Designing a minibinder against amoebiasin-1

The chemical problem at this site is how to grip a surface that mixes exposed backbone and small polar side chains with aliphatic and aromatic patches. A binder has to cover the greasy parts without leaving the polar groups beside them short of partners. The target is a putative amoebiasin-1 from Entamoeba invadens, and the binder is a helical protein of 93 residues. All structures and changes in binding described here come from computation, and none has been checked by experiment.

Target sequence: MSLTEKNNGQTIQMTFGQKQKITLNGNPTTGYSWMVIESTGVTADIDYVQDPCEPGMCGVPGTYTITLTATQRGEGQIVLAYKRAWETKAPASKFSLKLSIL

Starting binder: MSEEEKKALEKILEQLEEIYEKAKKKLKEKYDIESDNFEEFTPDLMILIQSKRLIDFIKKVINNPSIASELIVQNLRVVQKQLVKLLKNIVYQ

Computed backbone of the complex, before any changes:
């Protein structure tokens, strides 16, 4: 029941207090990270797990798990950006959802 | 920037700097490096370089509160946790 990149831009229904997972790929060795740039009606917890790697070959991509928790009824939004925190240029990628929170 | 947000940034900076210095010492020994001008030859050196960039940025935010926000602080916590995890793998594995 995890959303992926294929759900980008969709409208999702949630109920108050519901948790929703989003799974996105990334590699923080490069300095890039999925981070929140807008959040309305939800809070987000972001965790990263590196894919299994051979000893001495660590530095491979991994999986970001973003867990949304619905905190306000009504229309909400989440916008995630894949970028380096210290850079101001446009993100390499974005992921967004519109939320209907009952 | 609130006092609570400033304290949070100072704490994540302290934690990051502590593990960063341990990782730096270990990698200088591993690769026989004398200077702090690291090259991005291997993933562990890349992690060290990105961690230094994050350290410098957190210091910049602390010293320039006008660029701080609740969202920026939350995002810095997330990035810091990721790099601390990677740095710990360098130090302890």
């Amino acid at each position: 029941m995890s959303l992926t990149e294929k759900n980008n831009g969709q409208t999702i229904q949630m109920t108050f207090g519901q948790k929703q997972k989003i799974t996105l790929n990334g590699n923080p060795t490069t300095g890039y990270s999925w981070m929140v740039i807008e959040s309305t009606g939800v809070t987000a917890d972001i965790d990263y797990v590196q894919d299994p790697c051979e000893p001495g070959m660590c530095g491979v991509p991994g999986t970001y798990t973003i867990t949304l928790t619905a905190t306000q009824r009504g229309e909400g939004q989440i916008v995630l950006a894949y970028k380096r925190a210290w850079e101001t240029k446009a993100p390499a990628s974005k992921f967004s959802l519109k939320l209907s929170i009952l | 920037m609130s006092e609570e947000e400033k304290k949070a940034l100072e704490k994540i900076l302290e934690q990051l700097e502590e593990i960063y210095e341990k990782a730096k010492k270990k990698l200088k020994e591993k690769y026989d490096i004398e200077s702090d001008n690291f090259e991005e030859f291997t993933p562990d050196l890349m992690i060290l370089i990105q961690s230094k960039r994050l350290i410098d940025f957190i210091k910049k935010v602390i010293n320039n509160p006008s660029i701080a926000s609740e969202l920026i602080v939350q995002n810095l916590r997330v990035v810091q946790k990721q790099l601390v995890k990677l740095l710990k793998n360098i130090v302890y594995q």

The binder initially presents two helices. Helix 2 runs from the target's Cys58 and Gly59, past a helical turn around Thr29 and Thr30, to a loop bearing Arg84, Ala85 and Trp86. Helix 3 lies against target strands that include Ser33, Met35, Val36, Ile46, Tyr48 and Tyr64. Each variant is made from, and compared with, the parent sequence, meaning the best design up to that point. Mutations are always in the binder.

1. Pro43 to His replaces a helix 2 residue that rests on the target's Cys58 and Gly59. The mutation is predicted to destabilize the complex. Histidine only grazes those two residues and target Thr29, which suggests that the compact proline ring fits this loop better than a larger, polar ring does.

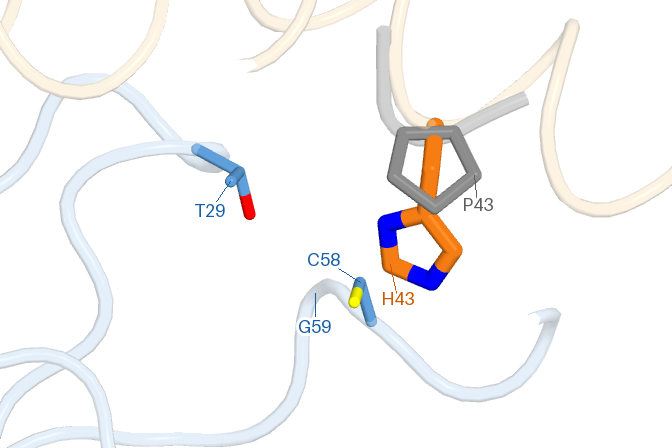
Pro43 to His beside target Thr29, Cys58 and Gly59, with the old side chain in gray, the new one in orange and target residues in blue. Throughout, dashed lines are the polar contacts of just the one model drawn; a bond that most other predictions lack is treated as absent in the text.

2. Met46 to Tyr and Phe57 to Leu alter two separate parts of helix 2. The methionine lies on target Thr29 and Thr30, and the phenylalanine on target Ala85 and Trp86. Together they are predicted to destabilize the complex severely. No reliable binding geometry emerges, so there are no new contacts to inspect. A rigid ring at 46 or a lost ring at 57 could each be responsible.

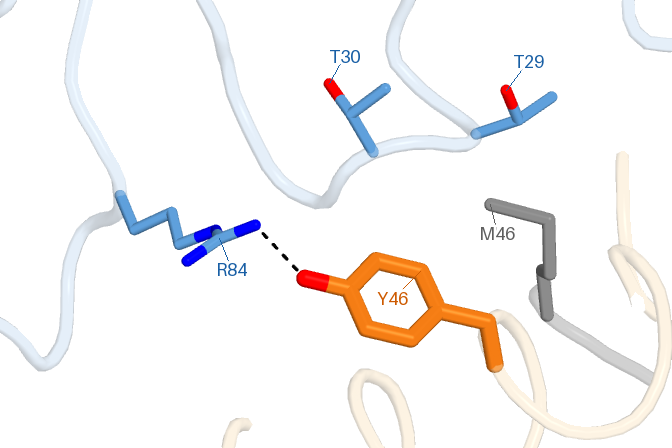
Met46 to Tyr, with target Thr29, Thr30 and Arg84.

3. Phe57 to Arg puts a long, charged side chain where the ring meets target Ala85 and Trp86. This is predicted to destabilize the complex. Arginine still lies against Trp86 and forms a hydrogen bond to the backbone of Ala85, but it no longer packs on that alanine. The bond apparently does not repay the loss of aromatic surface and the cost of partly burying a charge.

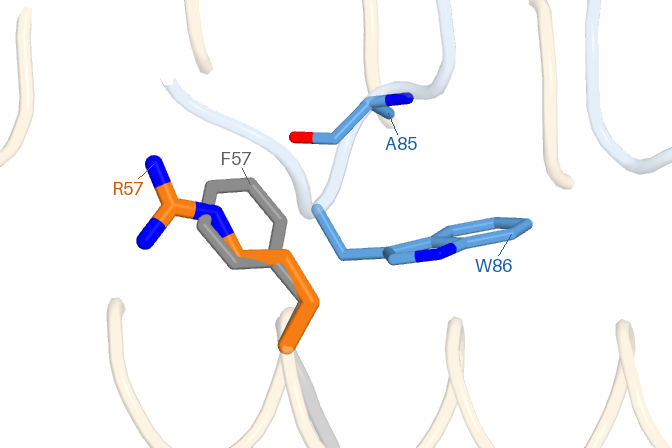
Phe57 to Arg, with target Ala85 and Trp86.

4. Gln50 to Arg is paired with Leu54 to Ser. The glutamine sits against target Thr30, Gly31 and Trp86, and the leucine, one turn along, against the same tryptophan. The prediction is a strongly destabilized complex, with the binder's placement left uncertain. Serine would remove nonpolar cover from the indole, while arginine would add positive charge near target Arg84, already close to the binder's Arg53. Either explanation is plausible.

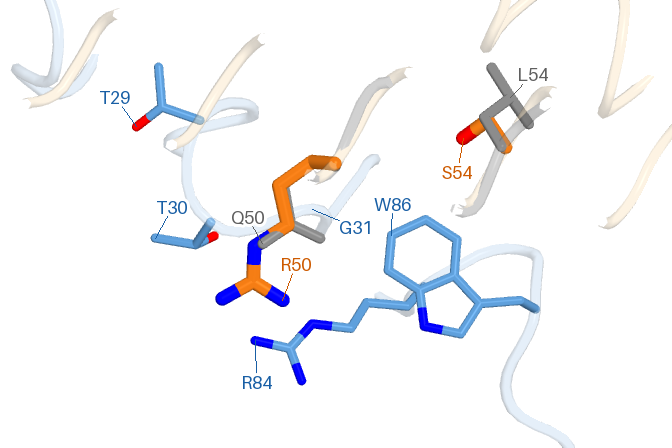
Gln50 to Arg and Leu54 to Ser, with target Thr29, Thr30, Gly31, Arg84 and Trp86.

5. Ile47 to Leu rearranges a side chain touching target Thr29, while Phe57 to Val shortens the one on target Ala85 and Trp86. The pair is predicted to destabilize the complex greatly. Leucine keeps the threonine contact, and binder Leu83 gains one with target Pro28, but valine packs only on Trp86. The reduced coverage at 57 is the more obvious suspect, though the leucine cannot be cleared.

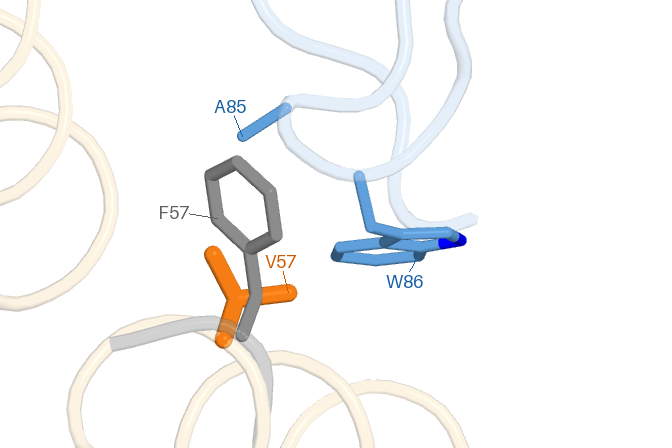
Phe57 to Val, with target Ala85 and Trp86.

6. Gln50 to Met and Leu54 to Phe change two residues that share target Trp86, the glutamine also touching target Thr30 and Gly31. Predicted stability is essentially unchanged, and the parent sequence stays. Methionine keeps the glutamine's partners, and phenylalanine reaches target Ala85 as well as Trp86. There seems to be room for larger nonpolar surfaces here, although a gain at one position could be masking a loss at the other.

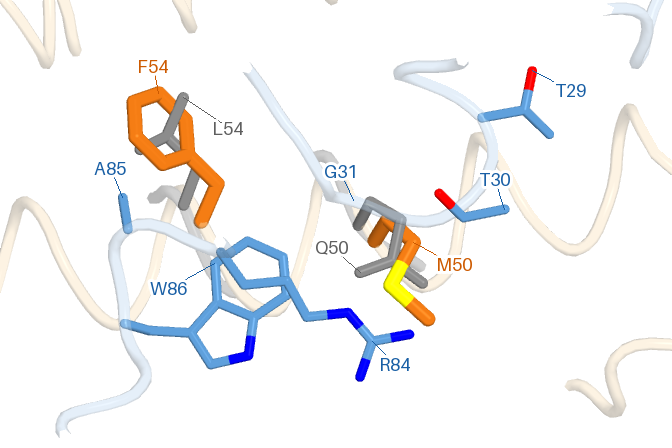
Gln50 to Met and Leu54 to Phe, with target Thr29, Thr30, Gly31, Arg84, Ala85 and Trp86.

7. Ile47 to Trp greatly enlarges a residue that leans on target Thr29. The variant is predicted to destabilize the complex. Tryptophan packs on that same threonine, while binder Met46 loses its contact with target Thr30 and binder Gln82 loses its hydrogen bond to target Ser33. Losses on both helices suggest that the bulky ring shifts how the binder sits.

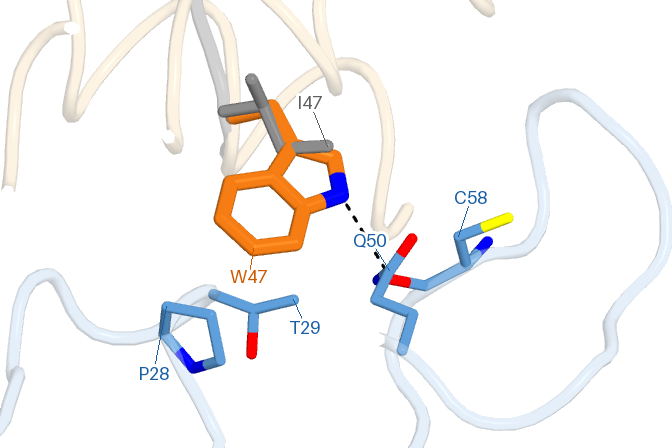
Ile47 to Trp, with target Pro28, Thr29, Gln50 and Cys58.

8. Phe57 to Ala trims away the ring on target Ala85 and Trp86, and Val79 to Thr adds a hydroxyl to a helix 3 residue that skims target Ser33, Met35 and Ala85. A large destabilization is predicted. Alanine scarcely reaches Trp86, and threonine makes only glancing contacts, now including target Gly31 and Trp86. Uncovering the tryptophan is a likely cost, but a polar group without a clear partner at 79 may contribute.

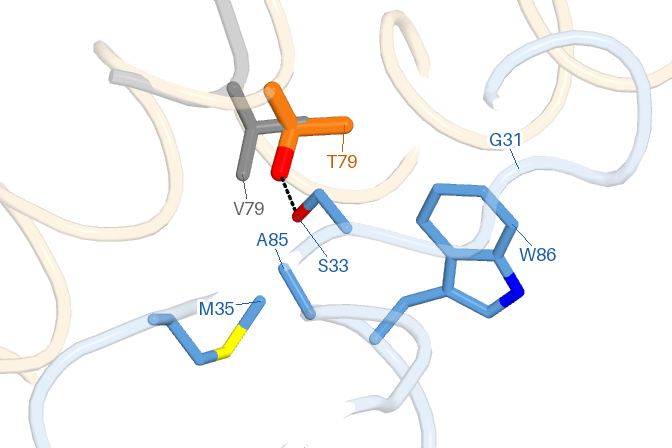
Val79 to Thr, with target Gly31, Ser33, Met35, Ala85 and Trp86.

9. Pro43 to Ser and Phe57 to Ile change the two ends of the helix 2 contact surface, over target Cys58 and Gly59 and over target Ala85 and Trp86, respectively. The combination is predicted to destabilize the complex sharply, and the model settles on no trustworthy arrangement. Both positions also suffered when mutated singly, so the helix may have been loosened at both ends.

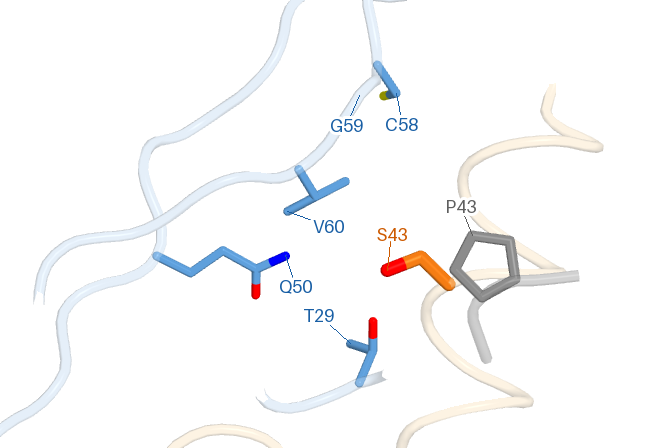
Pro43 to Ser, with target Thr29, Gln50, Cys58, Gly59 and Val60.

10. Leu54 to Lys changes a single side chain lying on target Trp86. On its own, it is predicted to destabilize the complex severely, leaving no dependable docked structure. Lysine can interact favorably with an indole, but here the cost of taking its charge out of water probably dominates. A need for nonpolar character at 54 would also fit the paired variants, in which phenylalanine was tolerated and serine accompanied a large loss.

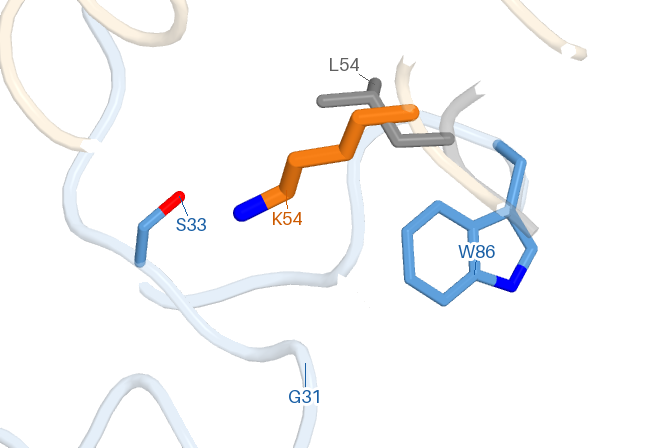
Leu54 to Lys, with target Gly31, Ser33 and Trp86.

11. Gln50 to Asn shortens the amide against target Thr30, Gly31 and Trp86, and Phe57 to Tyr adds a hydroxyl to the ring on target Ala85 and Trp86. The pair is predicted to stabilize the complex and becomes the parent sequence. Asparagine forms hydrogen bonds to the backbone of target Thr29 and Thr30 while still packing on Gly31 and Trp86, and tyrosine preserves the ring's contacts. The shorter amide seems well placed for the target's helical turn, though the gain cannot be assigned to either mutation alone.

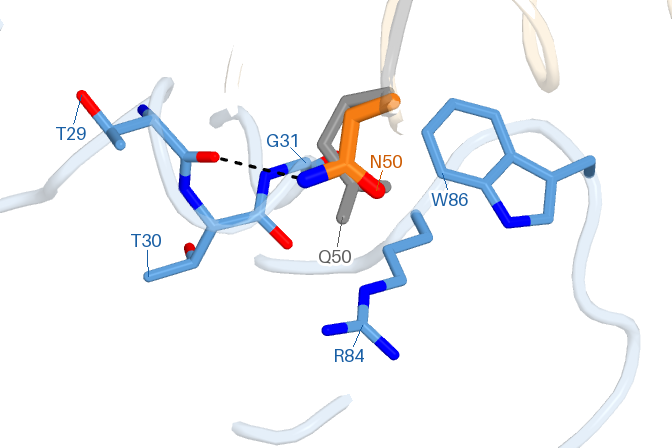
Gln50 to Asn, with target Thr29, Thr30, Gly31, Arg84 and Trp86.

12. Lys30 to Asn removes a charge from helix 1, at a residue that just brushes target Gly56. The change is predicted to be neutral and is not kept. Asparagine has no lasting contact with the target, so the lysine's slight touch probably contributed little.

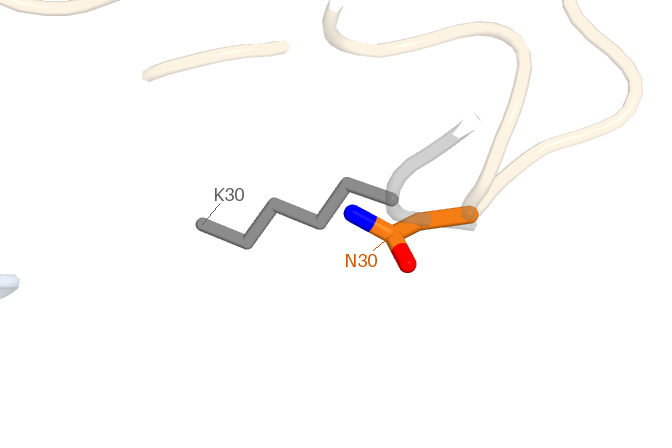
Lys30 to Asn, with the old binder superimposed on the new pose and no target residue near enough to draw.

13. Phe41 to Val shrinks a residue in the loop before helix 2 that makes no consistent target contact. The complex is predicted to be about as stable as before, and phenylalanine stays. Valine is equally out of contact, which likely explains the indifference.

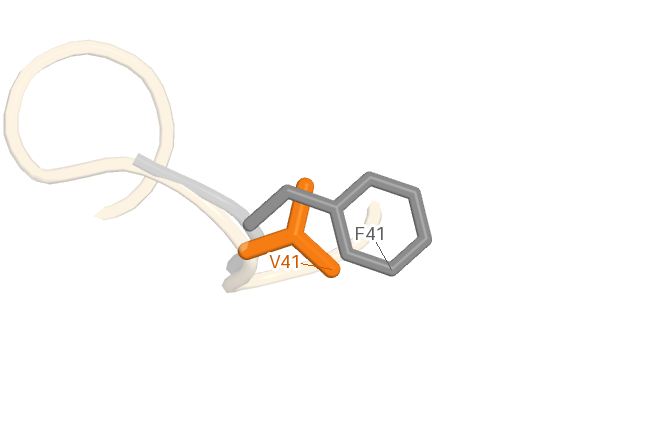
Phe41 to Val, with no target residue close enough to show.

14. Asp44 to Ser takes an acidic group off helix 2, where it lightly touches target Gly56. No appreciable change in stability is predicted, so the parent sequence stands. Serine makes no persistent contact, again suggesting that little depends on the fringe around this glycine.

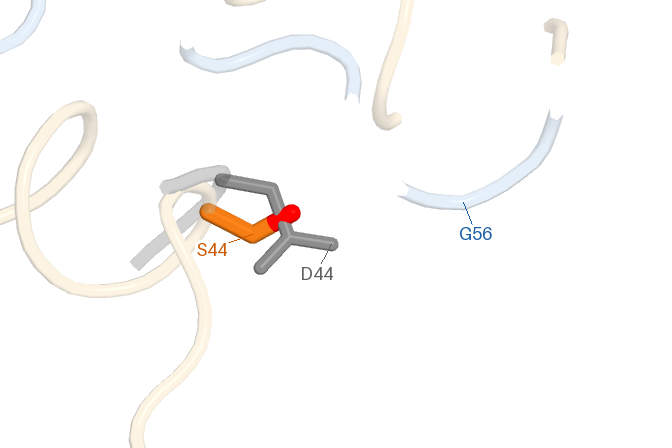
Asp44 to Ser, with target Gly56.

15. Asn50 to Met replaces the amide that bonds to the backbone of target Thr29 and Thr30 and lies against target Gly31 and Trp86. It is predicted to destabilize the complex. Methionine packs on Thr30, Gly31 and Trp86 but cannot reproduce the hydrogen bonds. This single mutation supports their value. It also fits variant 6, where methionine replaced a glutamine that had no such bonds to lose.

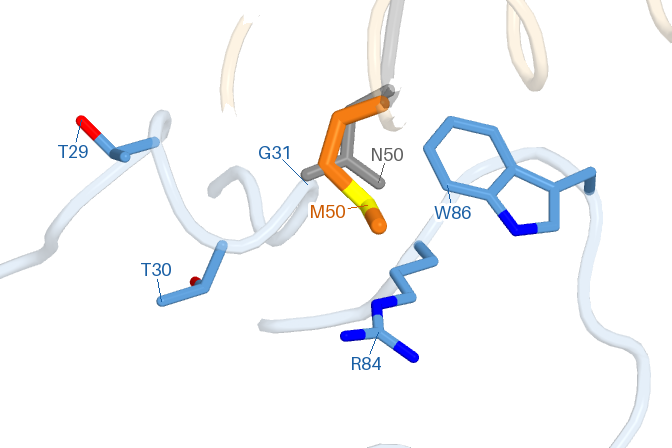
Asn50 to Met, with target Thr29, Thr30, Gly31, Arg84 and Trp86.

16. Gln74 to Phe alters a helix 3 residue that only skirts target Val36 and Ala44. The mutation is predicted to stabilize the complex and joins Asn50 and Tyr57 in the parent sequence. The ring packs on both residues and extends to target Ile46. These three form a nonpolar patch on the strands, which a broad hydrophobic side chain presumably shields from water better than an amide can.

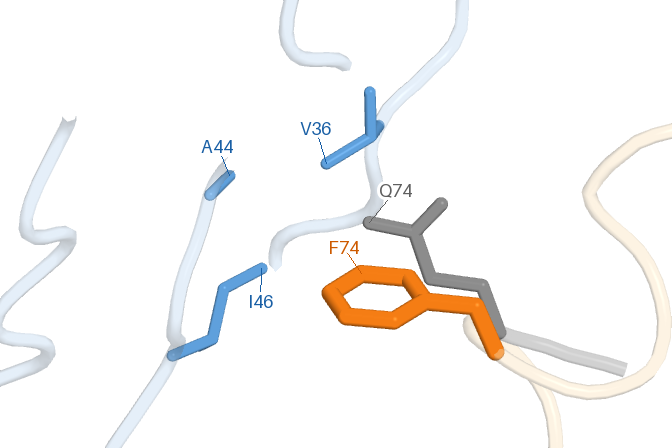
Gln74 to Phe, with target Val36, Ala44 and Ile46.

17. Gln82 to Tyr changes a helix 3 residue that now packs on target Pro28, Tyr48 and Tyr64 and forms hydrogen bonds to target Ser33 and Tyr64. The complex is predicted to be destabilized. Tyrosine keeps the packing, adds target Asp47, and bonds to that residue and to the backbone of target Ile46 and Tyr48. However, both original hydrogen bonds disappear, as does the one from binder Lys85 to the Tyr48 backbone. The new network looks extensive, but it apparently does not make up for the one it displaces.

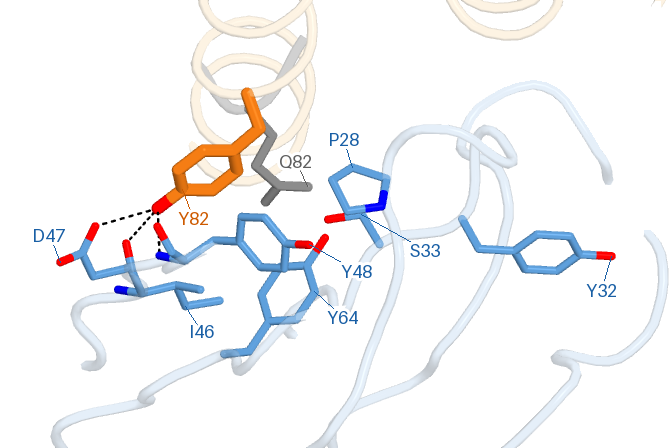
Gln82 to Tyr, with target Pro28, Tyr32, Ser33, Ile46, Asp47, Tyr48 and Tyr64.

18. Lys60 to Glu reverses a charge on helix 2 at a position with no regular target partner. This is predicted neither to stabilize nor to destabilize the complex, and lysine is retained. Glutamate finds no partner either, so the charge is probably too remote to matter.

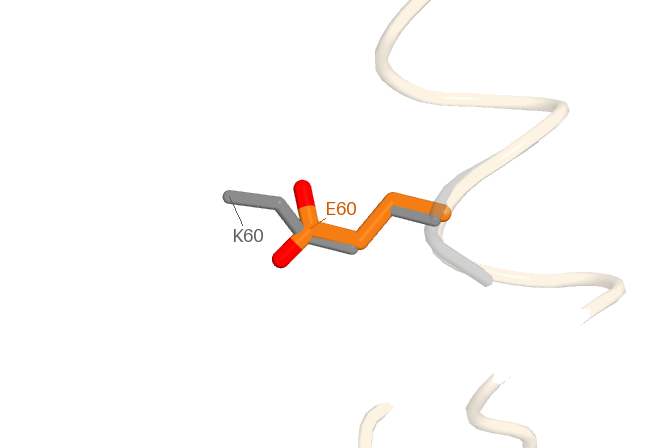
Lys60 to Glu, with no target residue within drawing range.

19. Asn89 to Asp introduces a negative charge late in helix 3, where the amide barely meets target Gln50. Predicted stability stays about level, and the mutation is left behind. Aspartate makes no sustained contact, as might be expected at the rim of the interface.

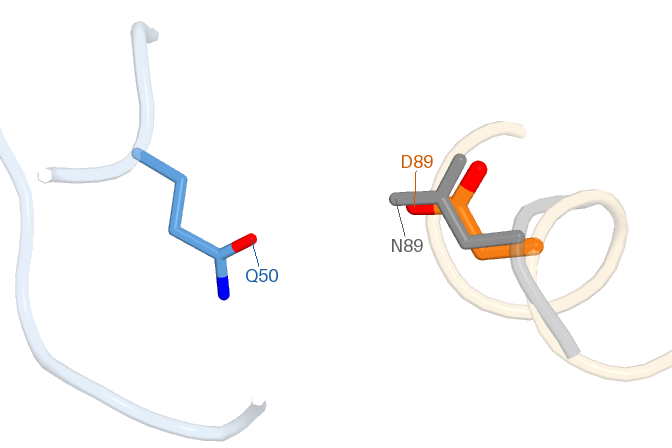
Asn89 to Asp, with target Gln50.

The best design overall is variant 16, which carries Gln50 to Asn, Phe57 to Tyr and Gln74 to Phe. Its complex is predicted to be far more stable than the starting one, and its interface is modelled with confidence.

Final binder: MSEEEKKALEKILEQLEEIYEKAKKKLKEKYDIESDNFEEFTPDLMILINSKRLIDYIKKVINNPSIASELIVFNLRVVQKQLVKLLKNIVYQ

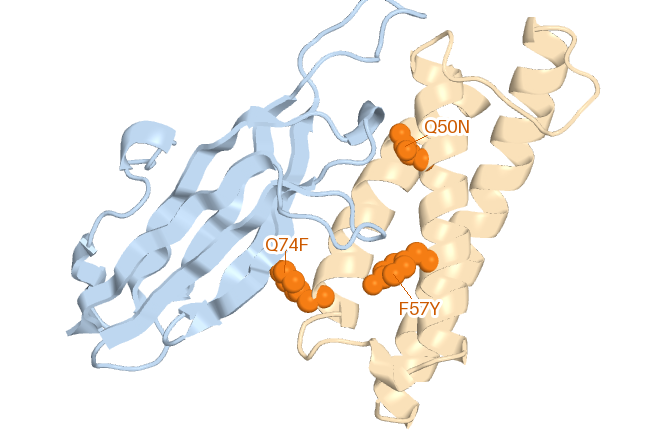
The whole final complex, with the target in pale blue, the binder in pale orange and side chains that differ from the start as orange spheres.

On helix 2, the predictions favor enclosing target Trp86 with a nonpolar residue at binder position 54 and an aromatic ring at 57, alongside Arg53. Position 50 is best served by asparagine, whose short amide reaches the backbone of target Thr29 and Thr30. Binder Met46 and Ile47 cover the threonine side chains, and compact Pro43 meets target Gly59.

On helix 3, they favor phenylalanine at 74 over target Val36, Ala44 and Ile46, flanked by the binder's aliphatic Leu71, Val78 and Val79. Glutamine suits position 82, where it bonds to target Ser33 and Tyr64. Binder Asn75 and Lys85 add hydrogen bonds to the target backbone and Leu86 covers target Pro28, though these three were never varied.

The predictions argue against positive charge at 54 or 57, against methionine in place of Asn50, and against bulky rings at 43, 47 or 82. Every variant with an aliphatic residue at 57 also scores far below its parent, though always alongside another mutation. The changes tried at peripheral positions 30, 41, 44, 60 and 89 make little predicted difference. What the models favor is nonpolar cover on the target's hydrophobic patches, with amides of the appropriate length where it offers backbone and hydroxyl groups.